The binder covers a surface of L-rhamnose 1-epimerase made of several helical segments, a hydrophobic patch lined with aromatic and methionine side chains, and a loop carrying two adjacent tryptophans. The binder is an antibody Fv, and its residues are marked VH or VL. Numbering runs sequentially along each chain, without an antibody scheme.

Target: MQRMAFMIRLKPEKIPEYKDLHANAWPGILKQISACNIRNYTIFLRQPENLLVGVYEYHGDDHDADMARMGEDPETRKWWALTDPCQMPLESAGPGEWWSPLEEVFHHD

Starting Fv: VH: EVQLVQSGAEVKKPGSSVKVSCKASGYISPVDFAHWVRQAPGQGLEWIGEINPLLGTTKYNQKFKDRATLTVDKSTSTAYMELSSLRSEDTAVYYCARIFVLMIFGNVHVWGQGTLVTVSS VL: DIQMTQSPSSVSASVGDRVTITCKASQSVGNYYAWYQQKPGKSPKLLIYKAYNLRSGVPSRFSDSGSGTDFTLTISSLQPEDFATYFCQQLYSAPVTFGGGTKVEIK

Folding the sequences together gives this model.
Amino acid sequence: MQRMAFMIRLKPEKIPEYKDLHANAWPGILKQISACNIRNYTIFLRQPENLLVGVYEYHGDDHDADMARMGEDPETRKWWALTDPCQMPLESAGPGEWWSPLEEVFHHD
Amino acid sequence: EVQLVQSGAEVKKPGSSVKVSCKASGYISPVDFAHWVRQAPGQGLEWIGEINPLLGTTKYNQKFKDRATLTVDKSTSTAYMELSSLRSEDTAVYYCARIFVLMIFGNVHVWGQGTLVTVSS
Amino acid sequence: DIQMTQSPSSVSASVGDRVTITCKASQSVGNYYAWYQQKPGKSPKLLIYKAYNLRSGVPSRFSDSGSGTDFTLTISSLQPEDFATYFCQQLYSAPVTFGGGTKVEIK
Repeated sequence: MQRMAFMIRLKPEKIPEYKDLHANAWPGILKQISACNIRNYTIFLRQPENLLVGVYEYHGDDHDADMARMGEDPETRKWWALTDPCQMPLESAGPGEWWSPLEEVFHHD
Repeated sequence: EVQLVQSGAEVKKPGSSVKVSCKASGYISPVDFAHWVRQAPGQGLEWIGEINPLLGTTKYNQKFKDRATLTVDKSTSTAYMELSSLRSEDTAVYYCARIFVLMIFGNVHVWGQGTLVTVSS
Repeated sequence: DIQMTQSPSSVSASVGDRVTITCKASQSVGNYYAWYQQKPGKSPKLLIYKAYNLRSGVPSRFSDSGSGTDFTLTISSLQPEDFATYFCQQLYSAPVTFGGGTKVEIK
């Protein structure tokens, strides 16, 4: 099992839309997340900085393969077409970086 | 499964331009950066730049900034790299790549097959 | 620009050998580094990207260690399919830069 955490900014004018999308997340998206061995997926929003922090547990054997399989799902692609335009990379994001990874520095069960 | 298919090999004269295409044969996220990297024969890898198809923003290696132009046609899922004022030292295999698909989901790390560009007089 | 200095430039090894490849960045890149494998006539293949904990279909015999400026890629027991050129990459800042490569050859 791997713990994963990522951070990105949310466009201020898109905050209501982003919250509404996730309050009404599509059943097919939820199924795909579970099918790709993701558990305890939570997204936090920090205002006024408008930062999103996504945290989840990966329980599969090949994270990259599961994420690639998720990306091939037509409903997932439609979902991302709605959520991606709400987001902005961090100012500190490097080349090709959209969501920025967070380093795990402490864990207690 | 995503595959990146590049245009065929080209032979160019010094001073001319080349435009290499890179077509995705599968899903591409609007935020998937298209990267361009070249490799001269028997040499290492050199990054040319990247383009974000959603934002339309580009970053270039300063070495190529005045000669390279990166574009994307979202309707055909095709990225393009144009290099002008070609010199013999531009002879290389040119790769397109999705080096970092950095949505929480859909991390795809794939490279095109490469396009040999030969510049000779 | 961040320079990536890779060593050795080549190594001759036998199946079953332990191989270690070292990369040094001219300034700290934190965990924003990656390792690639490239076979002759083929495009590069991502093995490990540290910042994202990515291992793209990579056998357990491949491991990495380090952070900041000094990184190593280790193949614990070399297999026939592992004879290739390996290189490191930093993705901390533009321009993206690569190490010069390490050719792992059959002895």

All structures and binding outcomes here are computed, and none has been measured. Each design is compared with the parent sequence, meaning the best one up to that point.

## Design 1

The swaps are VL p.Tyr32Glu + VL p.Ser56Arg. VL Tyr32, in CDR-L1, hydrogen-bonds to target Glu97 and rests against it and Pro101. VL Ser56, in CDR-L2, grazes target Asp64.

So, this variant versus the parent sequence: it is predicted to bind more weakly, and is dropped. Neither new side chain can be placed reliably. Repulsion between the new glutamate and target Glu97 is plausible, but either swap could be responsible.

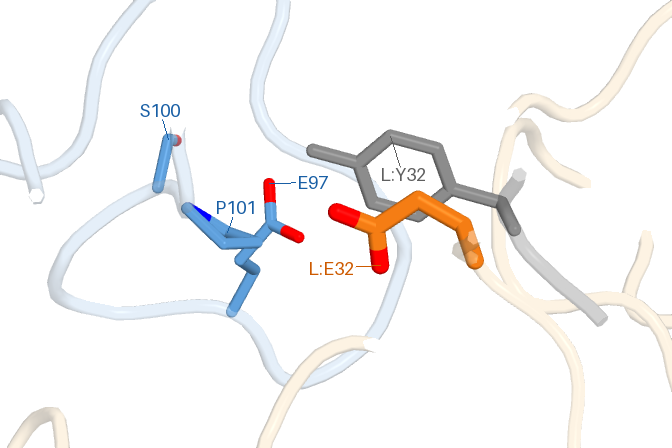
VL p.Tyr32Glu beside target Glu97, Ser100 and Pro101, with the old side chain gray, the new one orange and target residues blue. Dashes in these pictures mark polar contacts in a single prediction; the text counts only contacts that most of the models share.

## Design 2

The swap is VH p.Ile104Phe, in CDR-H3. The isoleucine sits among target Phe6, Tyr41, Tyr56 and Trp99.

The variant shows essentially unchanged predicted binding, so the parent sequence stays. Phenylalanine keeps only target Tyr41 and Trp99 as partners. Its broader ring may make up for reaching fewer residues.

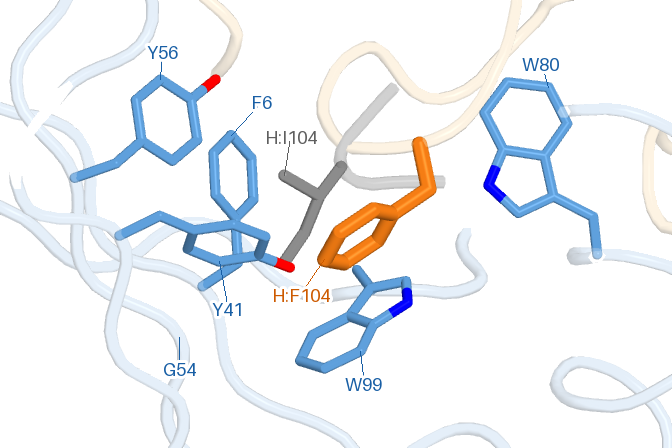
VH p.Ile104Phe with target Phe6, Tyr41, Tyr56 and Trp99.

## Design 3

The swaps are VH p.Met103Gly + VL p.Ala94Gly. VH Met103, in CDR-H3, lies against target Trp80, while VL Ala94, in CDR-L3, only brushes target Pro95.

Our calculations indicate that the pair strongly favors complex formation, and it becomes the parent sequence. Both glycines make only marginal contact. VH Pro30 now meets target Trp80, Ala81 and Asp84, while VH Tyr27 and Phe105 leave that tryptophan and VH Glu1 loses its backbone hydrogen bond to target Glu72. Removing bulk may let CDR-H1 settle onto the helix, though the two swaps are not tested separately.

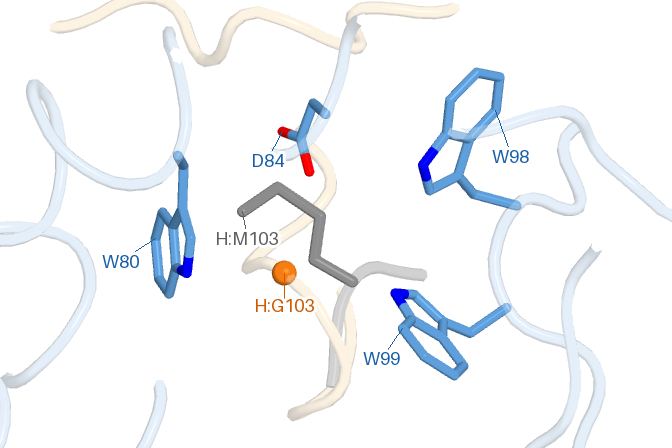
VH p.Met103Gly with target Trp80, Asp84, Trp98 and Trp99.

## Design 4

The swap is VH p.Val31Asn, in CDR-H1. The valine contacts target Asp84 and Trp98.

The short version for VH p.Val31Asn: better binding is predicted, and the swap is carried forward. Asparagine hydrogen-bonds to target Asp84 and stays against Trp98. An amide probably suits that carboxylate better than valine's methyl groups do. Nearby, VH Pro30 trades target Asp84 for Arg77, and VH Tyr27 gains target Glu72.

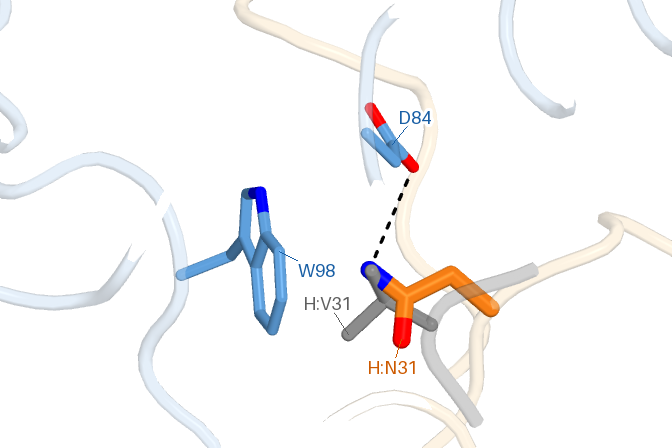
VH p.Val31Asn with target Asp84 and Trp98.

## Design 5

The swaps are VH p.Tyr27Phe + VH p.Pro53Ser. VH Tyr27, in CDR-H1, lies over target Gly71 and Glu72. VH Pro53, in CDR-H2, has no consistent target partner.

For the modelled complex, this is an affinity-enhancing change, and both swaps join the parent sequence. VH Phe27 contacts target Glu72 and Arg77, while VH Ser53 also lacks a steady partner. The ring may sit better without its hydroxyl, or serine may relax CDR-H2; the credit cannot be divided.

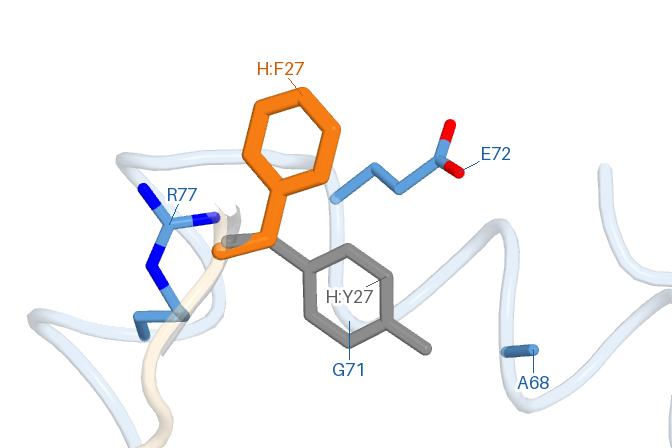
VH p.Tyr27Phe with target Gly71, Glu72 and Arg77.

## Design 6

The swaps are VH p.Phe33Tyr + VL p.Ser93His. VH Phe33, in CDR-H1, covers target Gly96, Glu97 and Trp98. VL Ser93, in CDR-L3, skims target Pro95.

So, this variant versus the parent sequence: they are predicted to bind about the same, and neither swap is kept. Tyrosine preserves the packing and adds a hydrogen bond to the backbone of target Glu97, while histidine stays peripheral. The new bond may only repay the cost of taking the hydroxyl out of water.

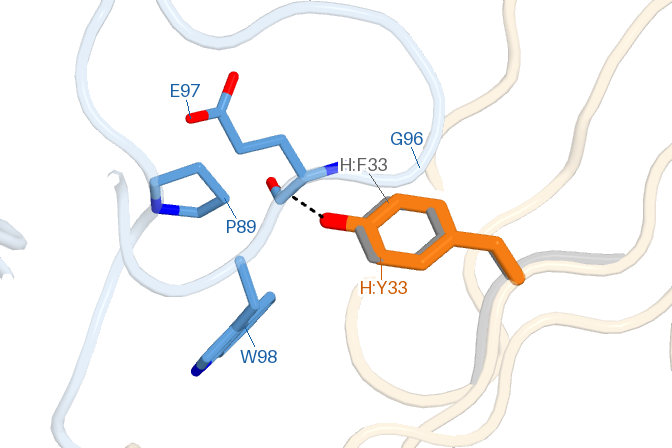
VH p.Phe33Tyr with target Gly96, Glu97 and Trp98.

## Design 7

The swap is VH p.Asn52Phe, in CDR-H2. The asparagine just reaches target Trp98.

The variant shows much poorer predicted binding and is set aside. Phenylalanine presses on target Trp98, but VH Asn31 and Leu55 both lose their contact with it. The ring seems to displace neighbours that already fit around the tryptophan.

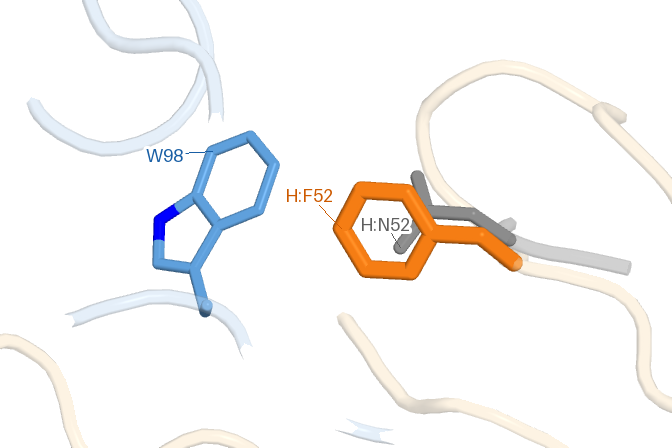
VH p.Asn52Phe with target Trp98.

## Design 8

The swaps are VH p.Ser29Glu + VL p.Tyr52Val. VH Ser29, in CDR-H1, lightly touches target Arg77 and Trp80. VL Tyr52, in CDR-L2, contacts target Phe6 and Pro101 and hydrogen-bonds to the backbone of Trp99.

Our calculations indicate that the pair disfavors complex formation, so the parent sequence stands. The glutamate remains marginal, the valine makes no lasting contact, and VH Pro30 comes away from the helix. Losing the tyrosine's reach and hydroxyl is a likely cause, though it is not isolated.

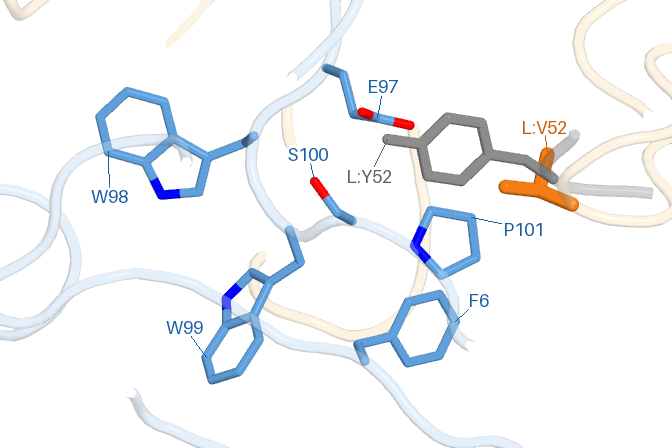
VL p.Tyr52Val with target Phe6, Trp99 and Pro101.

## Design 9

The swaps are VH p.Val101Ile + VH p.Gly103Tyr, both in CDR-H3. The valine rests on target Trp98, and the glycine grazes target Trp80, Asp84 and Trp99.

The short version for this pair: far worse binding is expected, and it is dropped. Isoleucine keeps target Trp98 and tyrosine meets target Tyr41 and Trp80, but VH Pro30 loses target Arg77. Added bulk in CDR-H3 may disturb how the neighbouring loop sits.

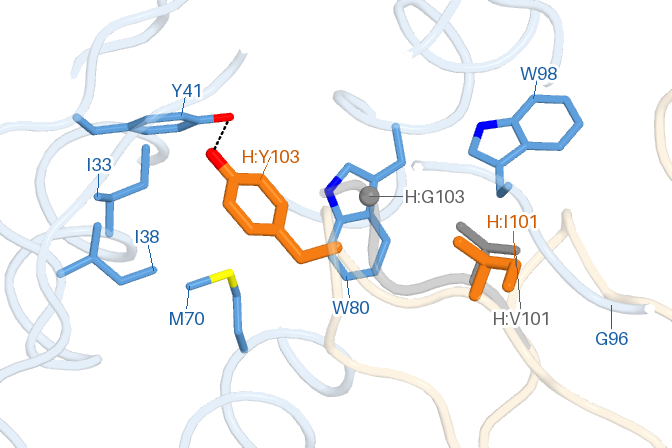
VH p.Val101Ile + VH p.Gly103Tyr with target Tyr41, Trp80 and Trp98.

## Design 10

The swaps are VH p.Gly103Phe + VL p.Arg55Tyr. The glycine lies at the edge of target Trp80, Asp84 and Trp99. VL Arg55, in CDR-L2, hydrogen-bonds through its backbone to target Asp64.

For the modelled complex, this is a strongly affinity-reducing change and is not kept. VH Phe103 contacts target Ile38, Tyr41, Tyr56, Met67, Met70 and Trp80. However, VH Pro30 loses target Arg77, Trp80 and Ala81, and VL Tyr55 finds no stable partner. The new packing apparently cannot offset these losses.

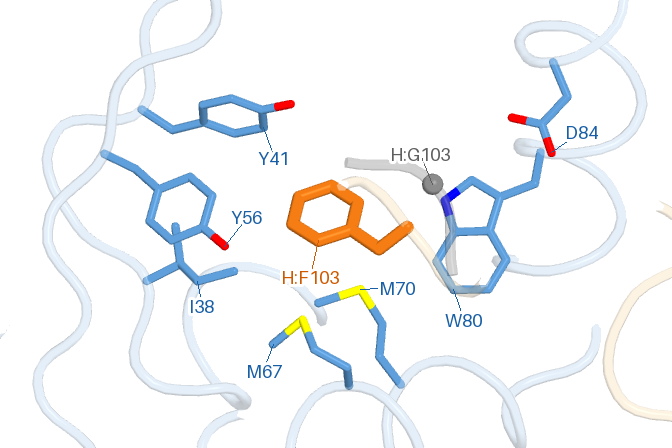
VH p.Gly103Phe with target Ile38, Tyr41, Tyr56, Met67, Met70 and Trp80.

## Design 11

The swaps are VL p.Tyr32Phe + VL p.Leu54Thr. VL Tyr32 leans on target Glu97 and hydrogen-bonds to it. VL Leu54, in CDR-L2, hardly reaches target Asp64.

So, this variant versus the parent sequence: computed binding is about equal, and the parent stays. Phenylalanine gives up the hydrogen bond but lies against target Glu97 and Pro101, while threonine remains marginal. Together with design 1, this suggests that the ring matters more than its hydroxyl.

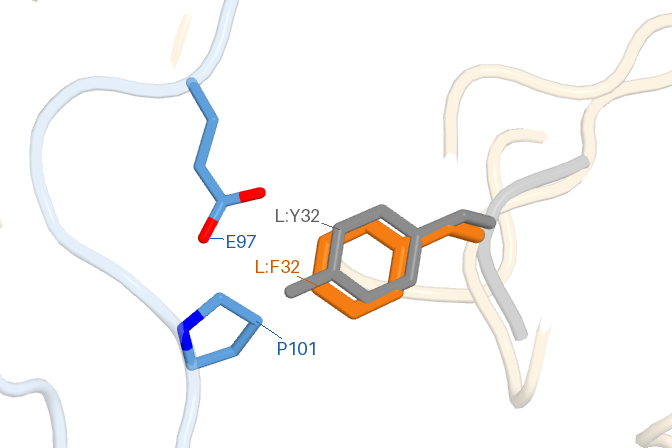
VL p.Tyr32Phe with target Glu97 and Pro101.

## Design 12

The swaps are VH p.Gly103Met + VL p.Tyr52Asn. The glycine brushes target Trp80, Asp84 and Trp99, and the tyrosine engages target Phe6, Pro101 and the Trp99 backbone.

The variant shows far poorer predicted binding and is discarded. Methionine reaches target Tyr41 and Trp80, while asparagine holds no steady contact. VH Pro30 loses target Arg77, and VL Arg55 and Ser56 lose their backbone hydrogen bonds to target Asp64. Crowding in CDR-H3 and a loosened CDR-L2 may together outweigh a new salt bridge from VL Lys50 to target Glu97.

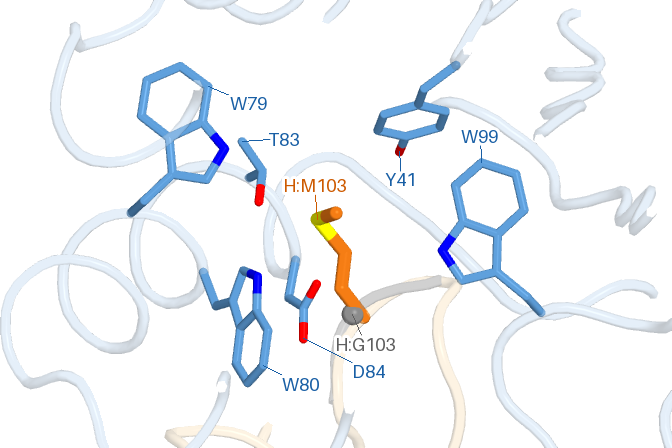
VH p.Gly103Met with target Tyr41, Trp80, Asp84 and Trp99.

## Design 13

The swap is VH p.Phe27Ile. The phenylalanine rests against target Glu72 and Arg77.

Our calculations indicate that the swap is roughly neutral toward complex formation, and phenylalanine is retained. Isoleucine touches the same residues, so a nonpolar side chain seems sufficient here, with or without a ring.

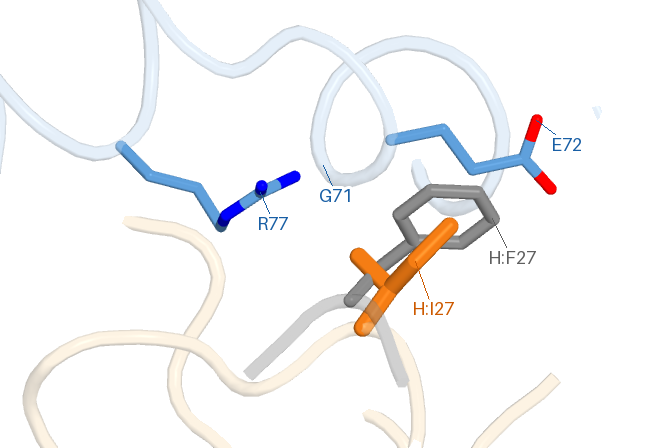
VH p.Phe27Ile with target Gly71, Glu72 and Arg77.

## Design 14

The swaps are VH p.Pro30Leu + VL p.Leu54Phe. VH Pro30, in CDR-H1, nestles against target Arg77, Trp80 and Ala81, while VL Leu54 skims target Asp64.

The short version for this pair: worse binding is predicted, and neither swap is kept. VH Leu30 has no consistent contact, although VL Phe54 now lies against target Asp64. Proline's compact, rigid ring probably fits the helix in a way that leucine cannot, but the VL swap may also contribute.

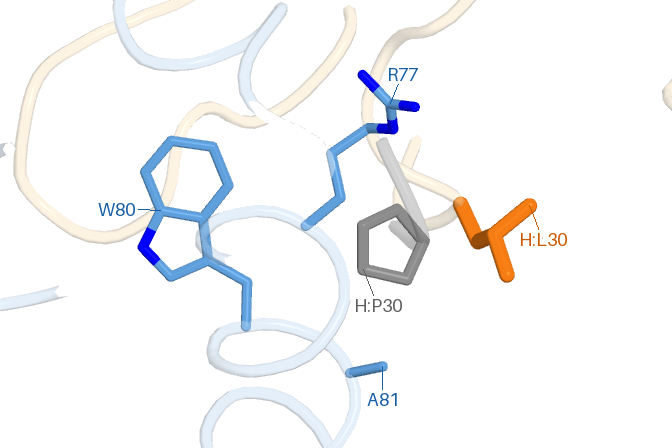
VH p.Pro30Leu with target Arg77, Trp80 and Ala81.

## Design 15

The swaps are VH p.Asn31Met + VH p.Leu54Gln. VH Asn31 hydrogen-bonds to target Asp84 and touches Trp98. VH Leu54, in CDR-H2, covers target Asp84, Pro85 and Trp98.

For the modelled complex, this is a sharply affinity-reducing change, and the parent sequence stands. Methionine touches both of asparagine's partners without the hydrogen bond, and glutamine keeps only target Trp98. The missing bond and the thinner nonpolar packing may both matter.

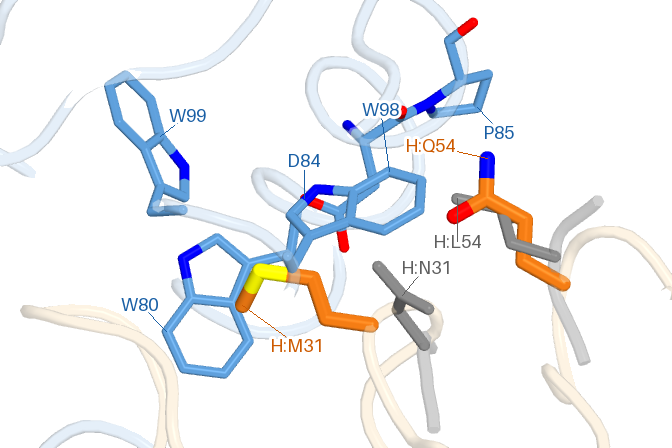
VH p.Asn31Met + VH p.Leu54Gln with target Asp84, Pro85 and Trp98.

## Best design

Design 5 ranks best overall, with far better predicted binding than the start and a confidently modelled interface. It carries VH p.Tyr27Phe + VH p.Val31Asn + VH p.Pro53Ser + VH p.Met103Gly + VL p.Ala94Gly.

Final Fv: VH: EVQLVQSGAEVKKPGSSVKVSCKASGFISPNDFAHWVRQAPGQGLEWIGEINSLLGTTKYNQKFKDRATLTVDKSTSTAYMELSSLRSEDTAVYYCARIFVLGIFGNVHVWGQGTLVTVSS VL: DIQMTQSPSSVSASVGDRVTITCKASQSVGNYYAWYQQKPGKSPKLLIYKAYNLRSGVPSRFSDSGSGTDFTLTISSLQPEDFATYFCQQLYSGPVTFGGGTKVEIK

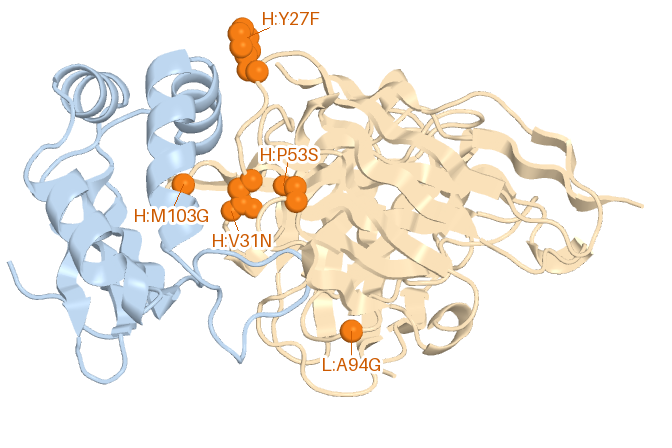
The whole final complex, with the target pale blue, the binder pale orange and the side chains that differ from the start as orange spheres.

## What this target wants

The predictions favor nonpolar CDR-H3 side chains, VH Ile104 and Phe105, on the hydrophobic patch around target Tyr41, with glycine beside them at VH 103. Along the target helix, they favor compact VH Pro30 against Arg77, Trp80 and Ala81, and a small hydrogen-bond donor, VH Asn31, facing Asp84. Target Trp98 is surrounded by VH Asn31, Phe33, Leu54, Leu55 and Val101. VL Tyr52 supplies a ring for target Phe6 and Pro101 and a hydrogen bond to the Trp99 backbone, while the CDR-L2 backbone holds target Asp64.

There appears to be latitude for phenylalanine or isoleucine at VH 27 and 104, and for phenylalanine or tyrosine at VH 33 and VL 32. The predictions argue against a bulky ring at VH 52. On the less direct evidence of paired swaps, they also disfavor large residues at VH 103, short ones at VL 52, an acid at VL 32, leucine at VH 30 and glutamine at VH 54. Above all, they disfavor adding contacts at the price of unseating neighbours that already fit.